A nanobody against a Bacteroidota RelE/ParE family toxin

An aspartate on one of the target's helices sits at the center of this site, where the starting nanobody's CDR1 and CDR2 meet and offer it hydrogen bonds. The target is a RelE/ParE family toxin of a type II toxin-antitoxin system, from an unclassified Bacteroidota organism.

Target sequence: MVNSRIVKVKRQFDEQGREIVAYIRQKSEQNSQKFIYEVDKVTDQIKQTPKAFPQELNLPSKYNWYRFAIVMKSWKIVFKVTDKYLVFLSIVYAGRHPREVVKLRTSDYS

Starting nanobody: QVQLQESGGGLVQPGGSLRLSCAASGRTSGIHAMSWFRQAPGKEREFVATAAKTFPLTFYADSVQGRFTVSRDNAKNTVYLQMNSLKPEDTAVYYCAIFDDPDDDGEPKYWGQGTQVTVSS

Modelled complex:
């Protein structure tokens, strides 16, 4: 097995996840719990095989660093994968305007 | 099949503390987020807290935020609920719950039998 990557989670990712949970909980506590489960499951899949996920076309890079996963058809996790790092950058509504996604490159730190 | 066993409930005075545990056994390889719910007499079951498996994502009901802390030990398939500054309103049967696979209803698939927490002077 190839060496495991160092996993980093941006503060923005955590904050966005909590905001989505709060939003969903206003309408359905059960659906907010389902969301938490599905995010946990998808992020686990990303950790195992990050390069199996599609490239984020709004963040083109020479080495296909930026990729995404869809959760429950509505939410999009954007992450960065290199040889050494796996970085969870954001989780937002999948219908976000492309301009909002492009901003992730400029906030990609730590 | 997954079995959940809660423990740690009891009688405590207001302002006191308790620590609940929930151990999962059986087919545990697919377990992700583990959650706590509670049900007070005459009320519907309500969400309390959830701990994700993959990284330290925790979520709390507004009524317990800042007083309760959920944590887990993935090696033991066990989730904990540290309850501080307990109030009479926290009196309830506390349940551990797990989602096993996608469920259109949004309901947990496995529930423990519950452990009673009573806060009274």
């Amino acid at each position: 097995m190839v060496n495991s990557r160092i996993v980093k989670v941006k503060r923005q990712f955590d904050e966005q996840g909590r905001e989505i949970v709060a939003y969903i909980r206003q309408k359905s506590e059960q659906n907010s719990q389902k969301f938490i489960y599905e995010v946990d499951k998808v992020t686990d899949q990303i950790k195992q095989t990050p390069k199996a996920f599609p490239q984020e076309l709004n963040l083109p890079s020479k080495y296909n660093w930026y990729r995404f996963a869809i959760v429950m058809k509505s939410w999009k996790i954007v992450f960065k994968v290199t040889d050494k790092y796996l970085v969870f950058l954001s989780i937002v509504y999948a219908g976000r305007h492309p301009r909002e996604v492009v901003k992730l490159r400029t906030s990609d730190y730590s | 099949q997954v079995q959940l066993q809660e423990s740690g409930g009891g009688l405590v005075q207001p302002g006191g503390s308790l620590r609940l545990s929930c151990a999962a056994s059986g087919r545990t390889s697919g377990i992700h987020a583990m959650s706590w719910f509670r049900q007070a007499p005459g009320k519907e079951r309500e969400f309390v807290a959830t701990a994700a498996k993959t990284f330290p994502l925790t979520f709390y009901a507004d009524s317990v935020q800042g007083r309760f802390t959920v944590s887990r030990d993935n090696a033991k398939n066990t989730v904990y609920l540290q309850m501080n500054s307990l109030k009479p309103e926290d009196t309830a049967v506390y349940y551990c719950a797990i989602f096993d696979d996608p469920d259109d209803d949004g309901e947990p698939k496995y529930w423990g039998q519950g452990t009673q927490v009573t806060v009274s002077s």

That aspartate is the target's Asp40. Numbering runs sequentially along each chain, without an antibody scheme. All structures and binding effects here are a prediction model's estimates, and none has been measured. Every swap is made in the binder, on the best design so far, called the parent sequence.

With histidine 32 to proline and serine 35 to threonine in CDR1, plus phenylalanine 99 to threonine in CDR3, the binder's predicted hold on the target loosens sharply. In the parent, His32 lies against target Tyr37, Asp40, Lys41 and Asp44, Ser35 hydrogen bonds to target Gln33, and Phe99 covers target Gln33 and Tyr37. The variant has no reliable placement, perhaps because both aromatic rings are gone from this helix. The parent stays.

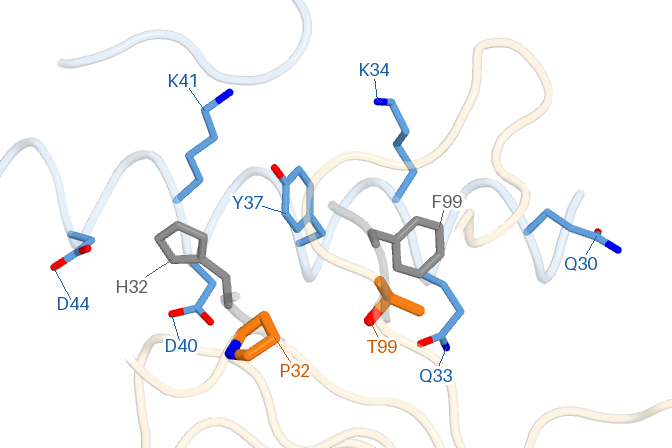
Histidine 32 to proline and phenylalanine 99 to threonine, laid onto the parent's pose near target Tyr37 and Asp40, with old side chains gray, new ones orange and target residues blue. The close-ups each come from a single predicted structure, whose polar contacts are dashed; the description keeps to bonds found in a majority of the models.

The predicted affinity conferred by alanine 52 to arginine and leucine 57 to tyrosine in CDR2, with phenylalanine 99 to asparagine, trails far behind the parent's. The binder's Ala52 rests on target Asp40 and its Leu57 on target Asp14, but the variant finds no dependable pose. Arginine might seem a natural partner for Asp40, yet it may be too long for this spot. The swaps are dropped.

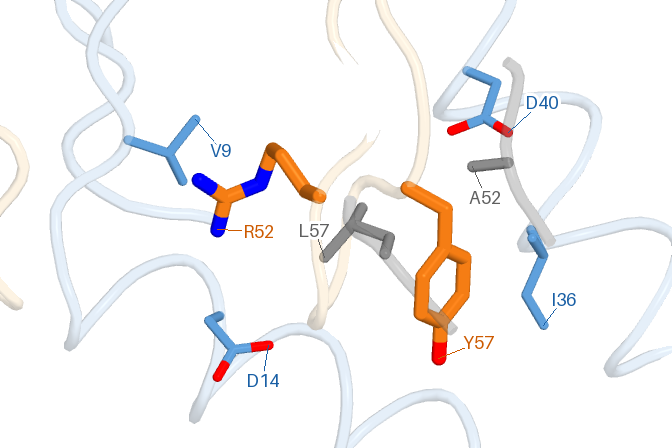
Leucine 57 to tyrosine and alanine 52 to arginine, near target Asp14 and Asp40.

The computed outcome of alanine 52 to valine, phenylalanine 55 to tyrosine and phenylalanine 99 to tyrosine is no real change in binding. Val52 and Tyr99 keep their predecessors' partners. Tyr55, in CDR2, retains target Val9 but loses target Phe13 and Thr43, while the binder's His32 shifts its hydrogen bond from target Asp44 to Asp40. These conservative swaps seem tolerable together, but the parent is retained.

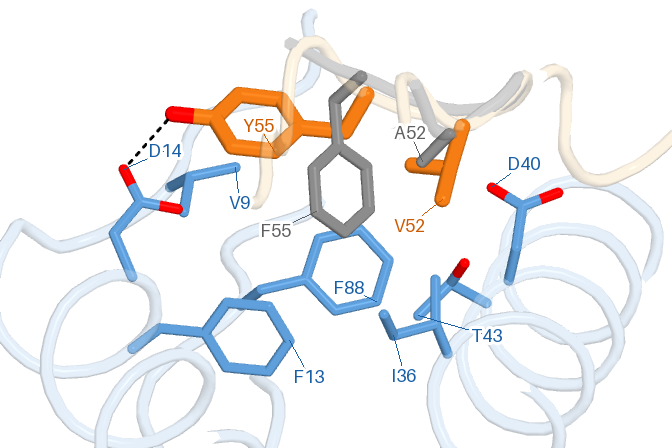
Phenylalanine 55 to tyrosine and alanine 52 to valine, near target Val9, Phe13 and Asp40.

Under lysine 53 to asparagine in CDR2, with aspartate 101 to valine and glycine 106 to glutamine in CDR3, predicted affinity goes down. Lys53 forms a salt bridge with target Asp44, Asp101 makes a backbone hydrogen bond to target Tyr37, and Gly106 only grazes the target. Asparagine cannot supply that salt bridge, but with no trustworthy pose the cause is uncertain. None of the swaps is kept.

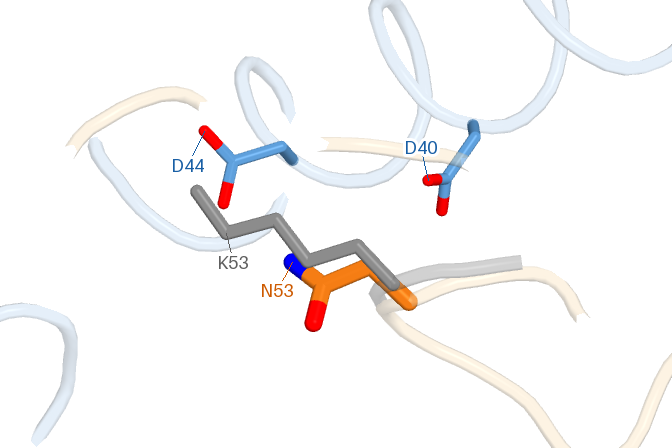
Lysine 53 to asparagine, beside target Asp40 and Asp44.

Engineered into the parent sequence, histidine 32 to tyrosine and threonine 54 to serine tighten predicted binding. Tyr32 covers the same stretch of target helix as histidine, though without the hydrogen bond to Asp44. Ser54, in CDR2, keeps the hydrogen bonds to target Asp40 and adds a backbone one to target Lys47. Elsewhere, the binder's Asp62 gains a salt bridge with target Arg25 and its Lys53 loses the one with target Asp44. A broader ring or a slimmer hydroxyl side chain could be responsible, and both carry forward.

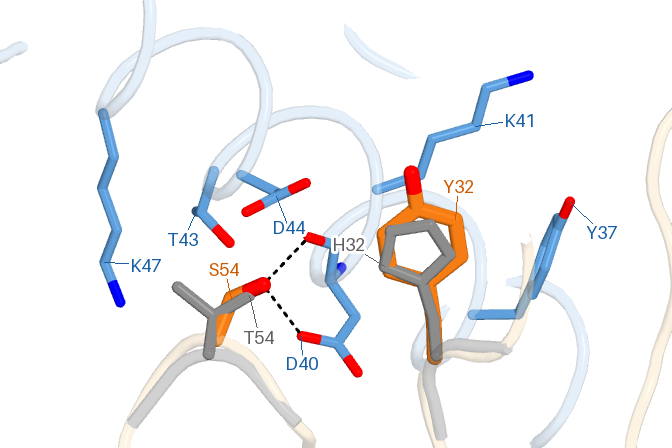
Threonine 54 to serine and histidine 32 to tyrosine, along target Tyr37, Asp40, Asp44 and Lys47.

With leucine 57 to asparagine alone, the modelled hold on the target tightens. In this parent, leucine only brushes target Asp14 and Arg18, and asparagine likewise only brushes Asp14. The binder's Phe37, Phe47 and Ala52 gain packing while its Ser54 loses hydrogen bonds, so the contacts give no clear explanation. A polar amide plausibly suits these charged neighbors better than a hydrocarbon does. This variant becomes the parent.

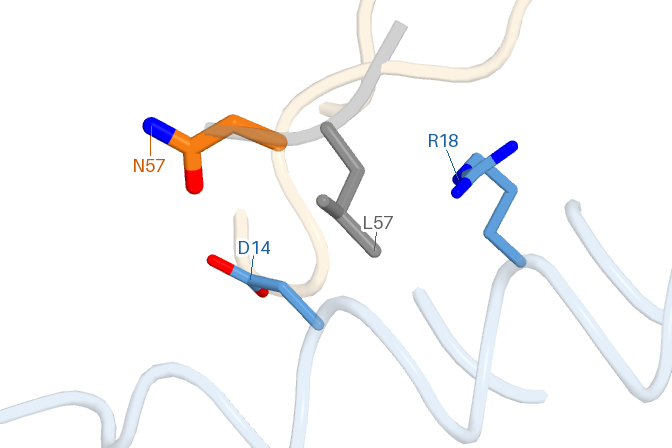
Leucine 57 to asparagine, next to target Asp14 and Arg18.

The affinity expected from threonine 50 to tryptophan, in CDR2, falls far short of the parent's. Threonine sits lightly against target Gln33 and Ile36, whereas tryptophan ends up on target Lys8 and Val9 with the binder docked differently. The likely reading is that the original arrangement has no room for so large a ring. Thr50 stays.

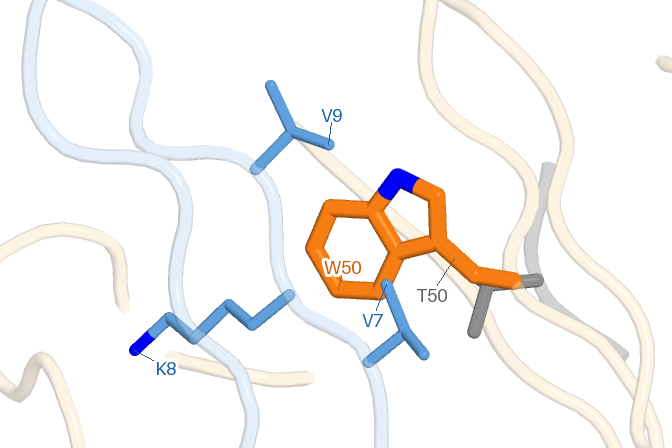
Threonine 50 to tryptophan, with the parent overlaid on the variant's pose near target Val7, Lys8 and Val9.

The predicted outcome of alanine 52 to leucine, phenylalanine 55 to isoleucine and aspartate 105 to serine is a gain in binding. Leu52 lies on target Asp40, as alanine does. Ile55 keeps the hydrophobic patch of target Val9, Phe13 and Phe88, gives up target Val7, and meets target Thr43 by packing instead of a backbone hydrogen bond. Position 105, in CDR3, hardly reaches target Gln30 either way. The binder's Ser54 recovers its hydrogen bonds, although its Ser35 and Lys53 lose contacts. CDR2 may simply seat better, and all three swaps enter the parent.

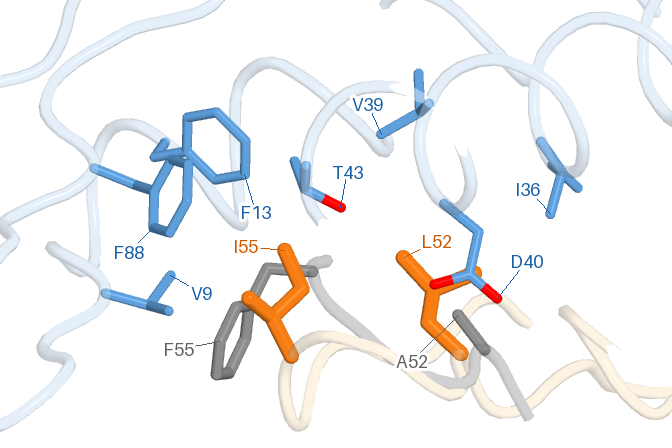
Phenylalanine 55 to isoleucine and alanine 52 to leucine, among target Val9, Phe13, Asp40 and Phe88.

Under leucine 52 to phenylalanine and proline 102 to leucine, computed affinity drops. The binder moves, so that position 52 leaves target Asp40 for the target's Gln45, Ala52 and Phe53. Pro102 in CDR3 rests on target Tyr37, but its replacement finds no consistent partner. Either swap could be behind the move, and the parent stands.

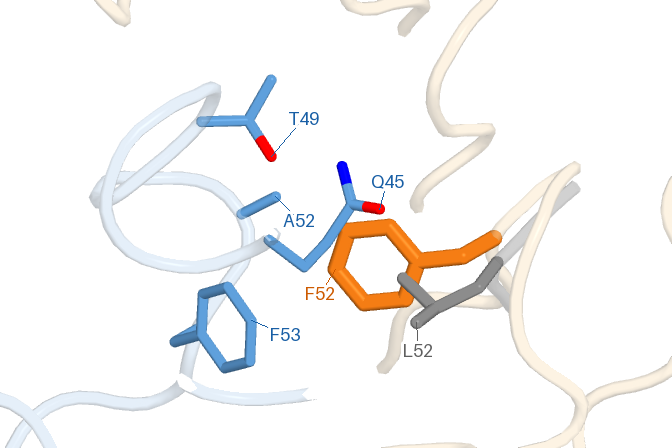
Leucine 52 to phenylalanine, with the parent overlaid on the variant's pose near the target's Gln45, Ala52 and Phe53.

Introduced together, tyrosine 32 to isoleucine, asparagine 57 to leucine and phenylalanine 59 to asparagine greatly loosen predicted binding. In the parent, Tyr32 spans the helix around target Asp40, Asn57 now hydrogen bonds to target Asp14, and Phe59 in CDR2 lies across target Arg18, Val21 and Ile36. The variant cannot be placed with confidence. It removes two rings and undoes a favorable swap, so the cost may be shared. It is set aside.

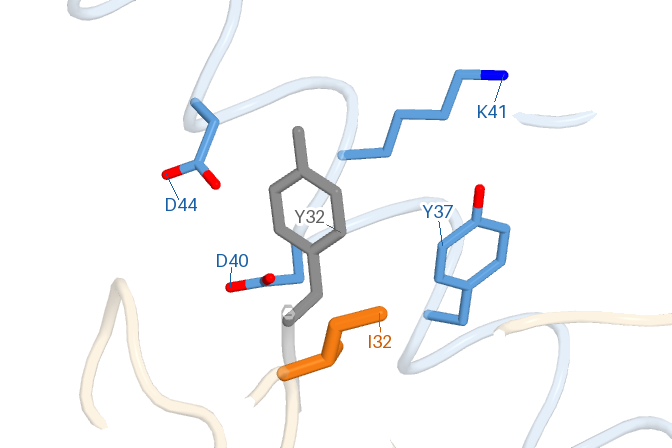
Tyrosine 32 to isoleucine, facing target Tyr37, Asp40, Lys41 and Asp44.

With alanine 33 to tyrosine in CDR1 and glutamate 107 to histidine in CDR3, the predicted hold weakens greatly. Tyr33 keeps alanine's backbone hydrogen bond to target Asp40, and adds packing on target Gln33, Ile36 and Tyr37 and a hydrogen bond to the Gln33 backbone. His107 stays on target Gln30 and gains a hydrogen bond there. Only the binder's Phe47 loses a contact, with target Gln33, so the contacts do not account for the result. The parent is unchanged.

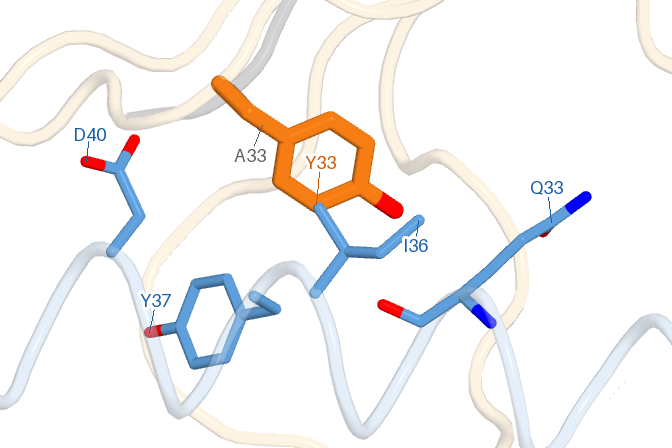
Alanine 33 to tyrosine, against target Gln33, Ile36, Tyr37 and Asp40.

The modelled affinity conferred by leucine 52 to glutamine, serine 54 to arginine and proline 102 to leucine is far below the parent's. Ser54 hydrogen bonds to target Asp40, Thr43 and Lys47, with Leu52 alongside on Asp40 and Pro102 on target Tyr37. No convincing pose emerges for the variant. Arginine probably cannot fit where a short hydroxyl does, though the other swaps may contribute. None is adopted.

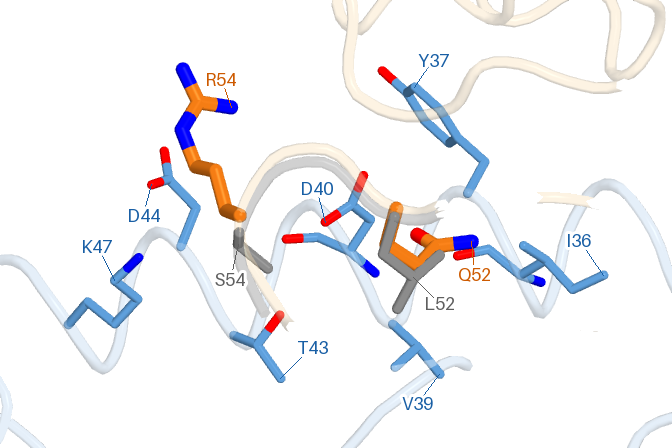
Serine 54 to arginine and leucine 52 to glutamine, laid onto the parent's pose near target Asp40, Thr43 and Lys47.

The expected outcome of leucine 52 to phenylalanine on its own is a loss of binding. Position 52 again leaves target Asp40 for the target's Gln45, Ala52 and Phe53. This swap is therefore enough to displace the binder with Pro102 intact, presumably because a rigid ring fits poorly where leucine can adjust. Leu52 stays.

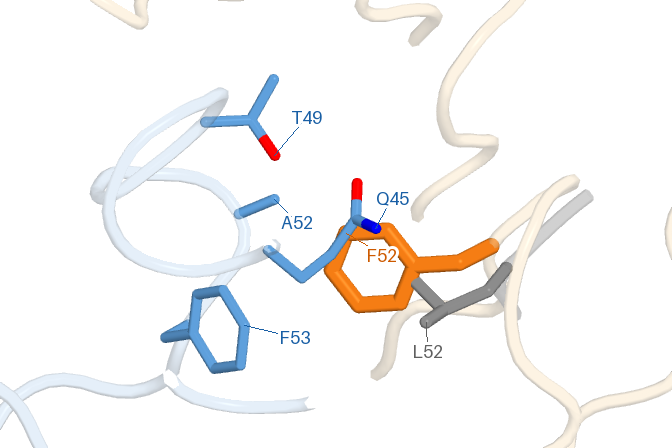
Leucine 52 to phenylalanine alone, with the parent overlaid on the variant's pose near the target's Gln45, Ala52 and Phe53.

Under serine 35 to phenylalanine, phenylalanine 99 to leucine and glutamate 107 to aspartate, predicted affinity goes up. Ser35 by now scarcely reaches target Gln33, whereas Phe35 packs against both Gln33 and Ile36. Leu99 keeps target Tyr37 but releases Gln33, as does the binder's Phe47, and Asp107 draws back from target Gln30. The smaller residue at 99 may make room for the new ring at 35, though neither is tested alone. All three pass into the parent.

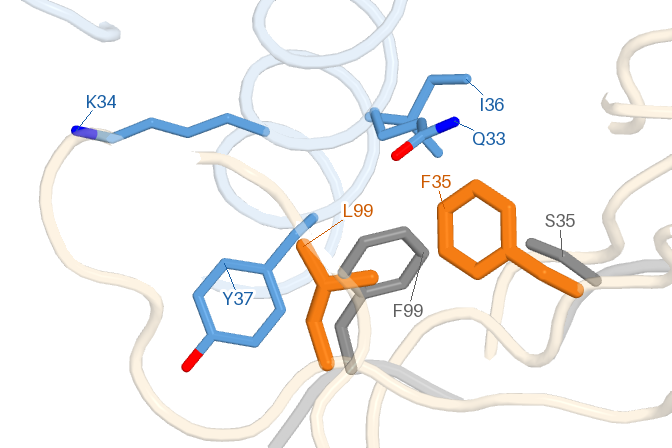
Phenylalanine 99 to leucine and serine 35 to phenylalanine, near target Gln33, Ile36 and Tyr37.

Built into this parent, tyrosine 32 to leucine, phenylalanine 35 to isoleucine and serine 105 to alanine loosen computed binding. Leu32 keeps target Tyr37 and Lys41 but loses Asp40 and Asp44. Ile35 loses target Ile36 and only skims Gln33, and Ala105 remains peripheral. The binder's Asp101 also loses its backbone hydrogen bond to target Tyr37. The aliphatic side chains seem to cover less of the helix than the rings do, and the parent is kept.

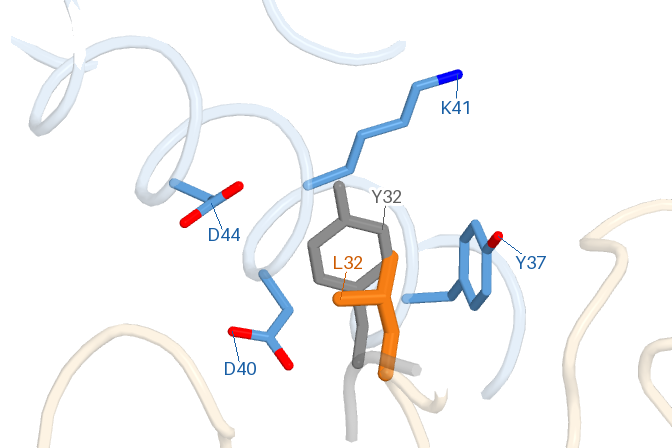
Tyrosine 32 to leucine, facing target Tyr37, Asp40, Lys41 and Asp44.

With leucine 52 to methionine and serine 54 to leucine, the predicted hold slackens markedly. Met52 keeps target Ile36 and Asp40 and adds Val39. Leu54 still packs on the helix, but of serine's hydrogen bonds to target Asp40, Thr43 and Lys47, only the backbone bond to Asp40 survives. The binder's Ile55 also slips off target Thr43. The missing hydroxyl is the likelier cause, though it is not isolated. Both swaps are discarded.

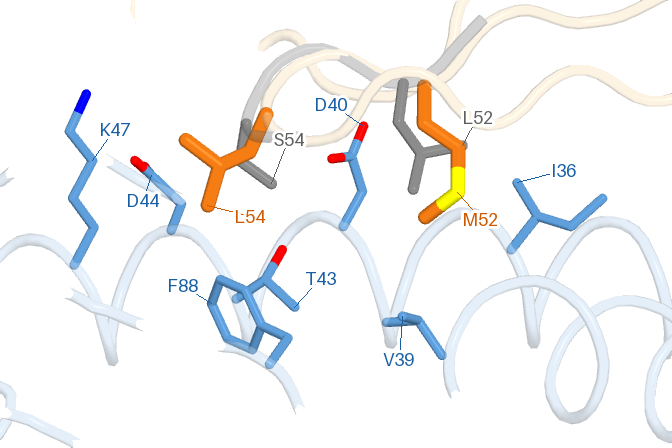
Serine 54 to leucine and leucine 52 to methionine, near target Val39, Asp40, Thr43 and Lys47.

The best design overall is the variant that introduces Phe35, Leu99 and Asp107, which also inherits Tyr32, Leu52, Ser54, Ile55, Asn57 and Ser105. It is predicted to bind far better than the start, with a confidently modelled interface.

Final sequence: QVQLQESGGGLVQPGGSLRLSCAASGRTSGIYAMFWFRQAPGKEREFVATALKSIPNTFYADSVQGRFTVSRDNAKNTVYLQMNSLKPEDTAVYYCAILDDPDDSGDPKYWGQGTQVTVSS

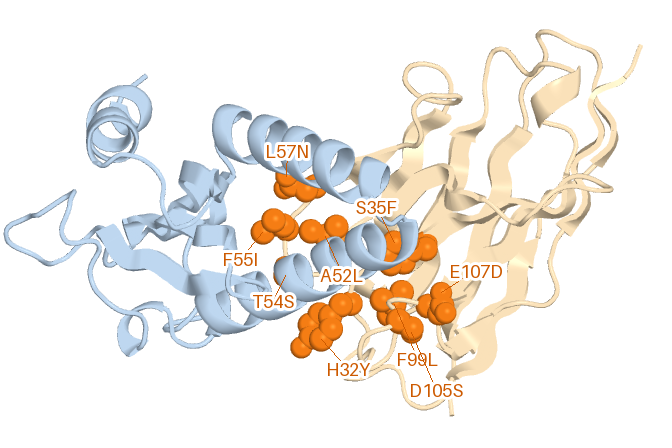
The whole final complex, with the target pale blue, the binder pale orange and side chains that differ from the start as orange spheres.

The predictions favor a binder that surrounds target Asp40 with hydrogen bonds, from the backbone at positions 33, 53 and 54 and from a small hydroxyl side chain at 54. Around that center, they favor a tyrosine at 32 lying along the helix, leucine at 52, and phenylalanine at 35 paired with leucine at 99 over target Gln33, Ile36 and Tyr37. Position 55 suits a hydrophobic side chain for target Val9, Phe13 and Phe88, and position 57 a small polar one beside target Asp14. The binder's Phe59 on target Arg18 and Val21, its Asp101 and Pro102 on target Tyr37, and its Asp104 salt bridge with target Lys34 round out the interface.

The clearest things to avoid are tryptophan at 50 and phenylalanine at 52, each enough to shift the modelled pose. Losing the ring at 32 or the hydroxyl at 54, or placing tyrosine at 33, is also disfavored, although the evidence there comes only from combined swaps.